The starting design is a 71-residue minibinder modelled against a LuxR-family transcriptional regulator from Thiocystis.

Target sequence: MKPTSFRLPADALERLRTLTQPGESMAAVFQRALIALEGSPPPVSLDRLAARLDALEARLLALERERLPIVPDRPPMIAGDRDASILQRFQSGETKRAIARQLGIAESTVRAVLKRRAL

Starting binder sequence: SRQIYRYRVSNIMRLRLKGRMRTVRVTLDIEIVEDSADPDGIDMTVYYESEELKDFVLRFMAEIARMVPAA

Predicted structure:
């Protein structure tokens, strides 16, 4: 078996024991932590970004299949296009929330469009 | 004085390993050492069976650390 180690605060074992129920061993606390990580995304900042990207990509794909086969990694070229309007409004200083409200779309859709442009 | 605590936990889990979701049995041996000669902290060692589990074990250790943050 392969080892990996780190230090915990001096009172860590005592604090972990406060998480046990009466009659439970410390193994139960570790077991619950193990199960809580099942299928969980990676740590906070990268996990949040990855989950947002996956959700936005799924939404963009669904929208493209309903309307037009628009390539998500290509900026829209038509001035009347919603993506072009999003970009123009953002570059003029509107917040992502305001753009979403005025266009009647989800803020996450606005973020996906802007992220595709590396903004 | 030195105190050593040992625990074993095991579960069948679905994990992302090498970019794929796999169902694996995860078995961890956990060793905690308290030493009165070292009052600044305690050492926790997690033993796992395969190098591909290392990133998951690091996440497990981070979850434990989150449960007992430095005061």
């Amino acid at each position: 078996m392969k080892p990996t180690s780190f230090r915990l605060p001096a009172d860590a074992l005592e604090r972990l024991r406060t998480l046990t129920q009466p009659g439970e061993s410390m193994a139960a606390v570790f077991q619950r932590a193990l199960i809580a990580l099942e299928g969980s995304p990676p740590p906070v900042s990268l996990d949040r970004l990855a989950a947002r990207l996956d959700a936005l990509e799924a939404r963009l794909l669904a929208l493209e299949r309903e309307r037009l086969p628009i390539v998500p990694d290509r900026p829209p070229m038509i001035a009347g296009d919603r993506d072009a309007s999003i970009l123009q409004r953002f570059q003029s200083g509107e917040t992502k929330r305001a753009i979403a409200r005025q266009l009647g779309i989800a803020e996450s859709t606005v973020r996906a469009v802007l992220k595709r442009r590396a903004l | 004085s030195r105190q050593i605590y040992r625990y074993r936990v095991s579960n069948i889990m679905r994990l992302r390993l090498k970019g794929r979701m796999r169902t694996v049995r995860v078995t961890l041996d956990i060793e905690i050492v308290e030493d009165s000669a070292d009052p600044d902290g305690i050492d926790m060692t997690v033993y796992y069976e395969s190098e591909e589990l290392k990133d998951f074990v690091l996440r497990f250790m981070a979850e434990i650390a989150r449960m007992v943050p430095a005061a």

Nothing here is measured: every structure and outcome is a computed prediction.

The binder's third strand pairs with the target's N-terminal strand, with I42, M44, V46 and Y48 making backbone hydrogen bonds to target L8, F6, T4 and K2. Alongside, binder D38 and D43 form salt bridges with target R7. The binder's sheet and helix also surround a hydrophobic patch on a target helix, where binder Y7, V9, I30, I32, M44, F60 and I64 all meet target F30.

## Trial 1: R14I+V46L

How would R14I+V46L change the binder's engagement with the target? Predicted engagement stays about the same. In the first strand, I14 gives up arginine's backbone hydrogen bond to target E38. In the third, L46 keeps the pairing with target T4 and reaches target F6. The loss and gain may cancel, or both may be minor. The starting design remains the running best.

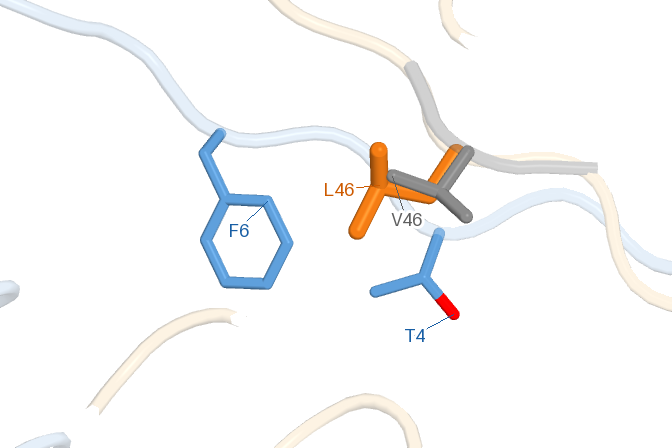
V46L near target T4 and F6, old binder overlaid on the new pose, with the old side chain gray, the new orange and target residues blue. In every panel, a dashed line is a polar contact in that particular model; the discussion ignores those that don't recur across predictions.

## Trial 2: I42E+S50P

True or false: I42E+S50P weakens binding? True, predicted binding is far weaker, and the variant cannot be placed reliably. I42 had rested against target L8, A10 and A12, a nonpolar setting that probably suits glutamate poorly. Proline may also strain the loop before the binder's helix, so either mutation could be responsible.

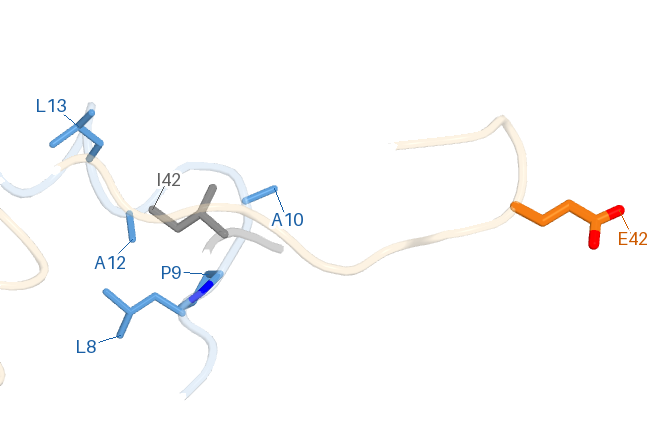
I42E overlaid on the earlier pose, near target L8, A10 and A12.

## Trial 3: I12T

Does I12T favour or disfavour binding? It is predicted to do neither. This first-strand position only grazes target E38 with either side chain, which may explain why a smaller, more polar residue is tolerated.

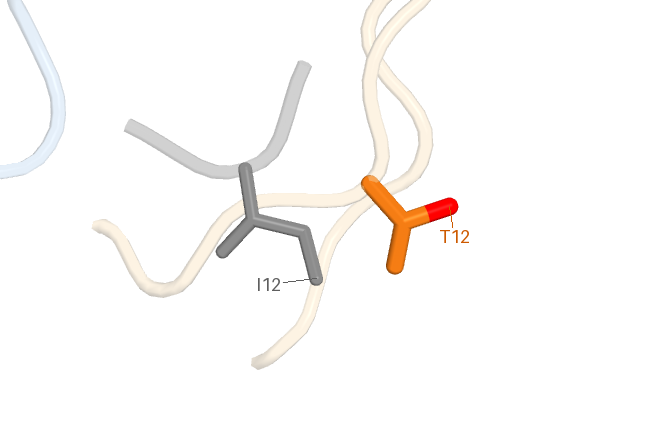
I12T, with no target residue close enough to draw.

## Trial 4: D55A+F56L

Is D55A+F56L likely to strengthen binding? Yes, it is predicted to, and this becomes the running best. In the binder's helix, L56 keeps phenylalanine's contact with target L37 but leaves target L34, which binder L28 now meets. Binder R59 gains a hydrogen bond to the backbone of target L37. Position 55 has no lasting contact before or after, though alanine generally stabilises helices better than aspartate. Either mutation could supply the benefit.

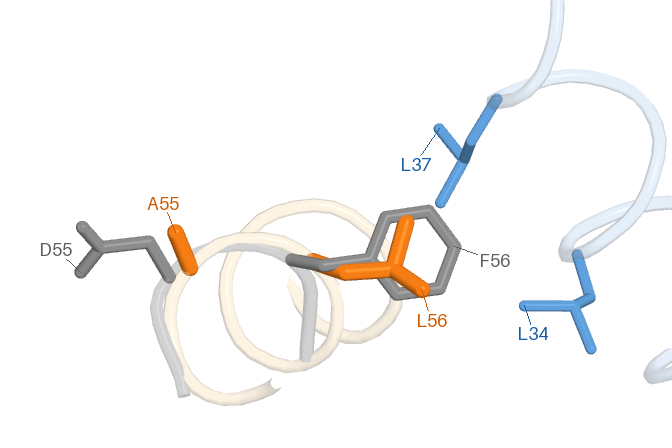
F56L and D55A with target L34 and L37.

## Trial 5: M13Y+M67F

Suppose M13Y+M67F were present. Would this be a poorer binder? Yes, in the prediction. First-strand Y13 retains methionine's contacts with target L34 and E38, adding target L37 and a hydrogen bond to the backbone of target L34. In the helix, F67 keeps target L16 and L19 and adds target V29 and A33. These gains do not explain the decline, although rigid rings may fit less comfortably than flexible methionines.

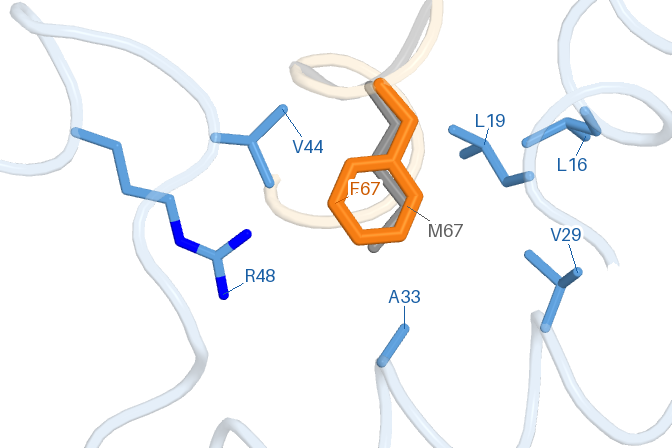
M67F near target L16, L19, V29 and A33, old binder overlaid on the new pose.

## Trial 6: E34K+I42V

Would E34K+I42V count as an affinity-maturing change? No, computed affinity stays flat. Second-strand position 34 only skims the target with either charge. The shorter V42 loses target A10 and A12 but still pairs with and touches target L8, which appears sufficient here.

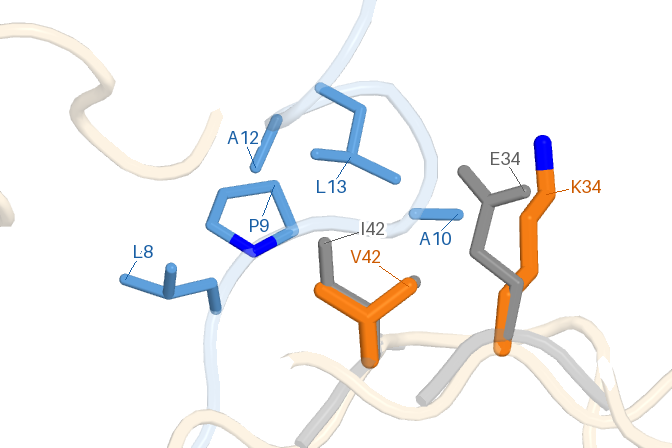
I42V and E34K with target L8, A10, A12 and L13.

## Trial 7: I42L

How would I42L alter engagement? Modelled engagement is essentially unchanged. Leucine preserves the backbone pairing while its side chain trades target L8 and A12 for target L13, keeping target A10. The site seems to accept more than one aliphatic shape.

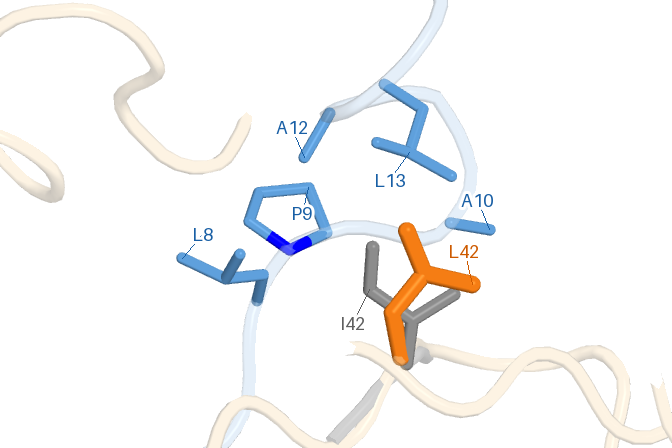
I42L near target L8, A10 and L13, old binder overlaid on the new pose.

## Trial 8: N11H+A65I

True or false: N11H+A65I makes a weaker binder? False, it is predicted to be stronger, and both mutations join the running best. The old residues only brushed the target. First-strand H11 now lies against target L34 and I35 and hydrogen-bonds to target E38, as suits a ring with polar nitrogens. On the helix, I65 reaches target F6, L56, E57 and L60, plausibly burying surface that alanine left open. Their separate contributions are unknown.

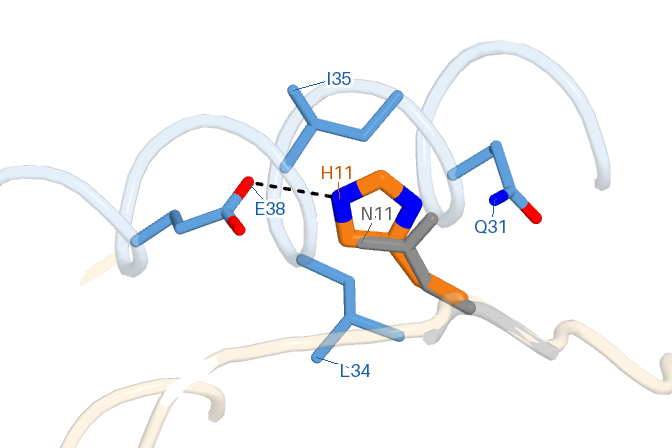
N11H near target Q31, L34, I35 and E38, old binder overlaid on the new pose.

## Trial 9: L56M+I64M

Does L56M+I64M favour or disfavour binding? It is predicted to disfavour it. Both sit in the binder's helix. M56 still meets target L37, while M64 keeps target F30 but loses target F6. Isoleucine may bridge those two rings better, though the mutation at 56 could also matter.

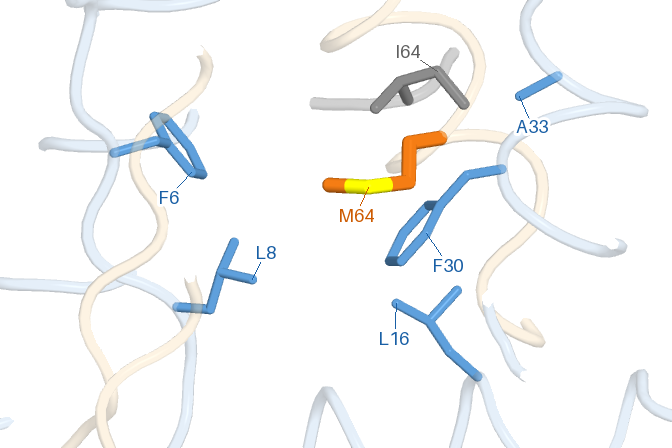
I64M with target F6, L8, L16, F30 and A33.

## Trial 10: Y7F+V26M

Is Y7F+V26M likely to strengthen binding? No, it is expected to weaken it. First-strand F7 lacks tyrosine's hydroxyl but still touches target M26, A27 and F30. In the second strand, methionine largely loses valine's contact with target L34, and elsewhere binder I65 loses target F6. Poorer packing, the missing hydroxyl or both may be the cause.

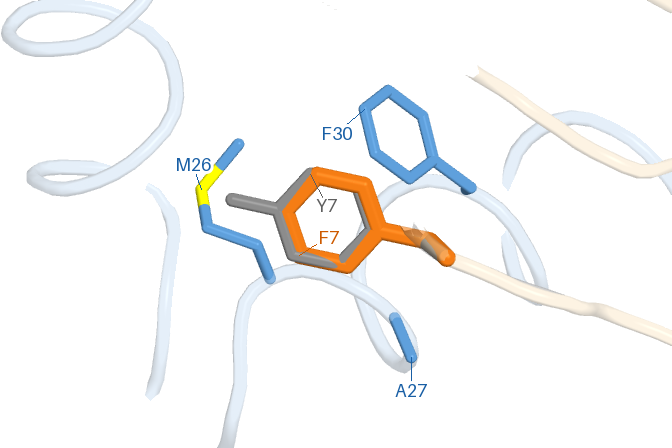
Y7F near target M26, A27 and F30, old binder overlaid on the new pose.

## Trial 11: L58I+M67F

Suppose the helix carried L58I+M67F. Would binding suffer? Yes, it is modelled as poorer. I58, branched closer to the backbone, loses leucine's hold on target L49 and A50. F67 keeps target L19 and exchanges target A33 for target L16 and V29. M67F has now appeared in two poorer variants, which casts suspicion on it without isolating it.

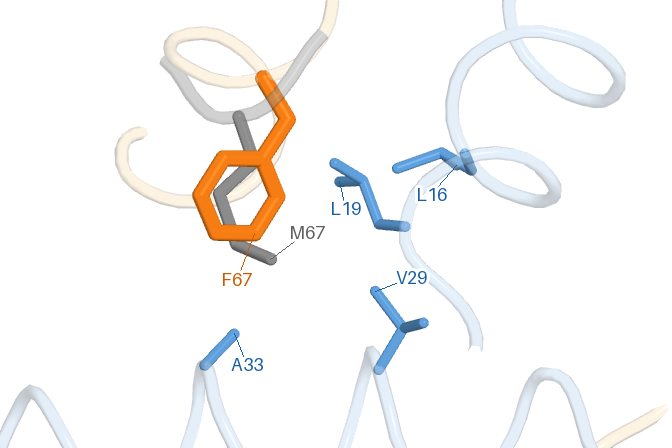
M67F with target L16, L19, V29 and A33.

## Trial 12: E34R

Would E34R mature affinity? No, predicted affinity holds level. Where glutamate hardly reached target L13, arginine forms a salt bridge with target E14 and a hydrogen bond to the backbone of target A10. The cost of taking these groups out of water and ordering a long side chain may offset the new bonds.

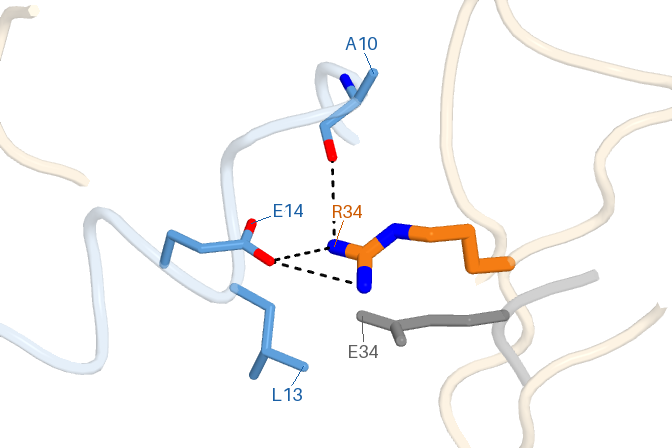
E34R with target A10, L13 and E14.

## Trial 13: Y7F+I42V

How would Y7F+I42V change engagement? It weakens predicted engagement. F7 again keeps tyrosine's contacts, while V42 holds target L8 but loses target A10 and L13. I42V was tolerated beside E34K on an earlier design, whereas both Y7F variants fare worse. That hints at a role for the hydroxyl, although no contact accounts for it.

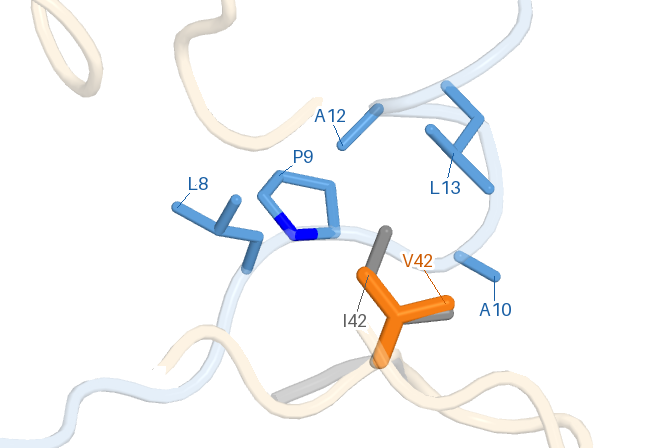
I42V with target L8, A10 and L13.

## Trial 14: A55D+R59Q

True or false: A55D+R59Q weakens binding? False; computed binding barely shifts. Helix position 55 stays at the fringe, near target L46. Q59 still leans on target L37 but loses arginine's hydrogen bond to it and the contact with target L49, so those interactions seem dispensable here.

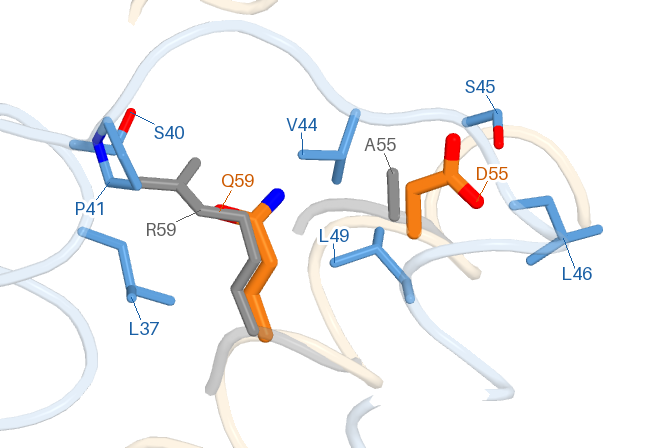
R59Q and A55D with target L37, L46 and L49.

## Trial 15: V46I

Does V46I favour or disfavour binding? It is predicted to favour it, and is carried into the running best. I46 makes the same backbone pairing with target T4 as valine. Elsewhere, binder P69 gains target L19 and binder M44 loses target L8, so the contacts offer no clear explanation. Isoleucine may add useful bulk while retaining the strand-friendly β-branching that leucine lacked in trial 1.

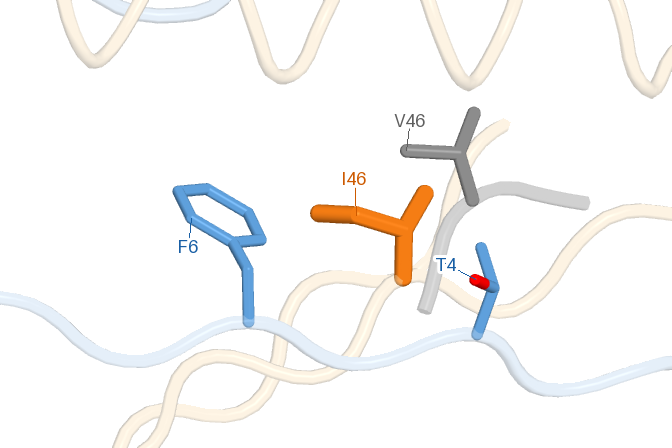
V46I with target T4 and F6.

## Trial 16: I46R+F60S

Is I46R+F60S likely to strengthen binding? No, predicted binding is far weaker, and no dependable complex emerges. From the helix, F60 had covered target F30, A33, L34 and L37, a surface too broad and hydrophobic for serine. R46 brings a charge into the strand that paired with target T4. Either could disrupt the interface or the binder's fold.

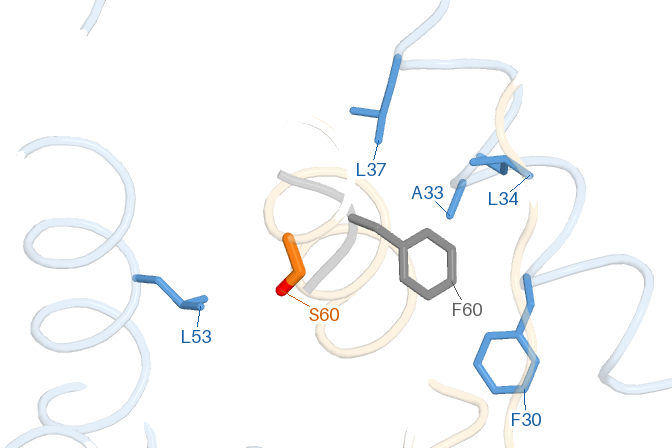
F60S overlaid on the earlier pose, near target F30, A33, L34 and L37.

## Trial 17: I42V+R59S

Suppose I42V+R59S were introduced. Would the binder be poorer? Yes, according to the prediction. V42 keeps target L8 but loses target A10. S59 still touches target L37, without arginine's hydrogen bond or its reach to target L49. Similar losses were tolerated separately in trials 6 and 14, so they may add up, or serine may destabilise the helix.

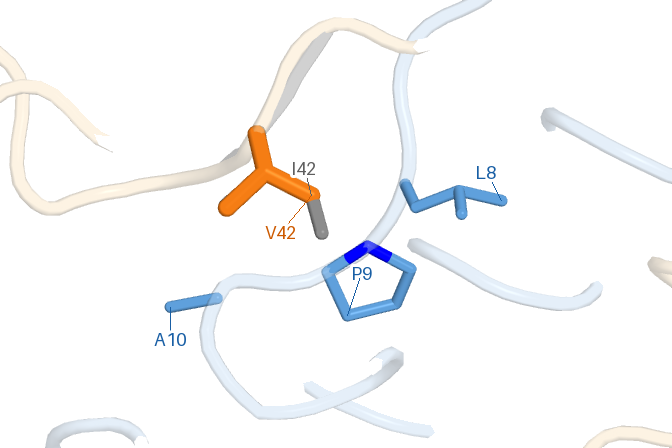
I42V near target L8, P9 and A10, old binder overlaid on the new pose.

## Trial 18: A62G

Would A62G be an affinity-maturing change? No, it erodes predicted affinity. Alanine's light touch on target L53 and L56 disappears, and among other shifts binder L58 loses target L49 and binder M44 loses target F6. Glycine's flexibility probably loosens the middle of the helix.

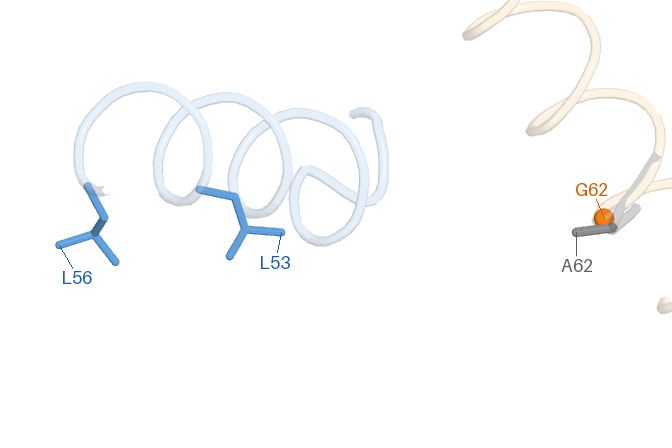
A62G with target L53 and L56.

## Trial 19: Y47I

How would Y47I affect engagement? It leaves predicted engagement much as it was. Third-strand I47 keeps tyrosine's contact with target M1 and loses target P3, suggesting that this end of the interface does not need a ring.

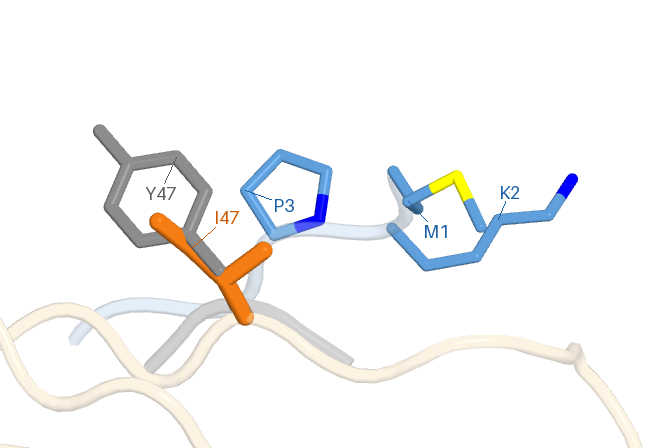
Y47I with target M1, K2 and P3.

## The final design

The overall best comes from trial 15 and carries N11H+V46I+D55A+F56L+A65I. It is predicted to bind far better than the starting design, with a confidently modelled interface.

Final binder sequence: SRQIYRYRVSHIMRLRLKGRMRTVRVTLDIEIVEDSADPDGIDMTIYYESEELKALVLRFMAEIIRMVPAA

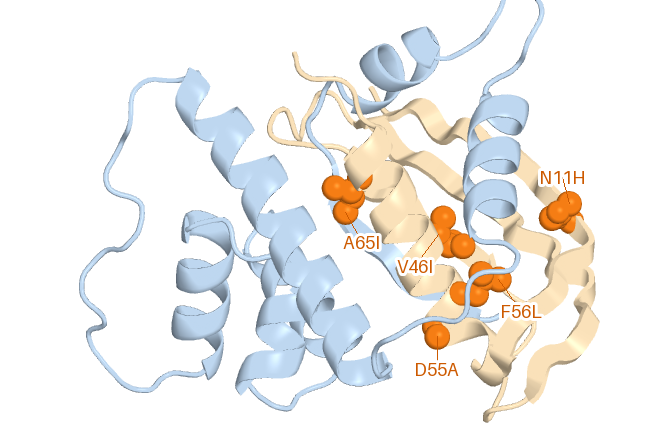
The final complex, with the target pale blue, the binder pale orange and side chains that differ from the start as orange spheres.

## What this target wants

The predictions favour a binder strand paired along target K2 to L8, with an aliphatic residue at binder position 42 (isoleucine or leucine, less reliably valine) and isoleucine at 46. Around target F30 they favour hydrophobic cover from binder Y7, F60 and I64, although each was changed only alongside another mutation.

Two pairs of binder residues improve the predicted fit. H11 with I65 places a hydrogen-bonding ring by target E38 and a larger hydrophobe by target F6 and L60. A55 with L56 gives helix-friendly residues near target L37. Binder positions 12, 34 and 47 appear more permissive.

The predictions argue against glycine at binder position 62 and, less certainly because the mutations came in pairs, against charges at 42 or 46, a small polar residue at 60, and phenylalanine at 7 or 67. Extra contacts alone, even a new salt bridge, do not ensure better predicted binding.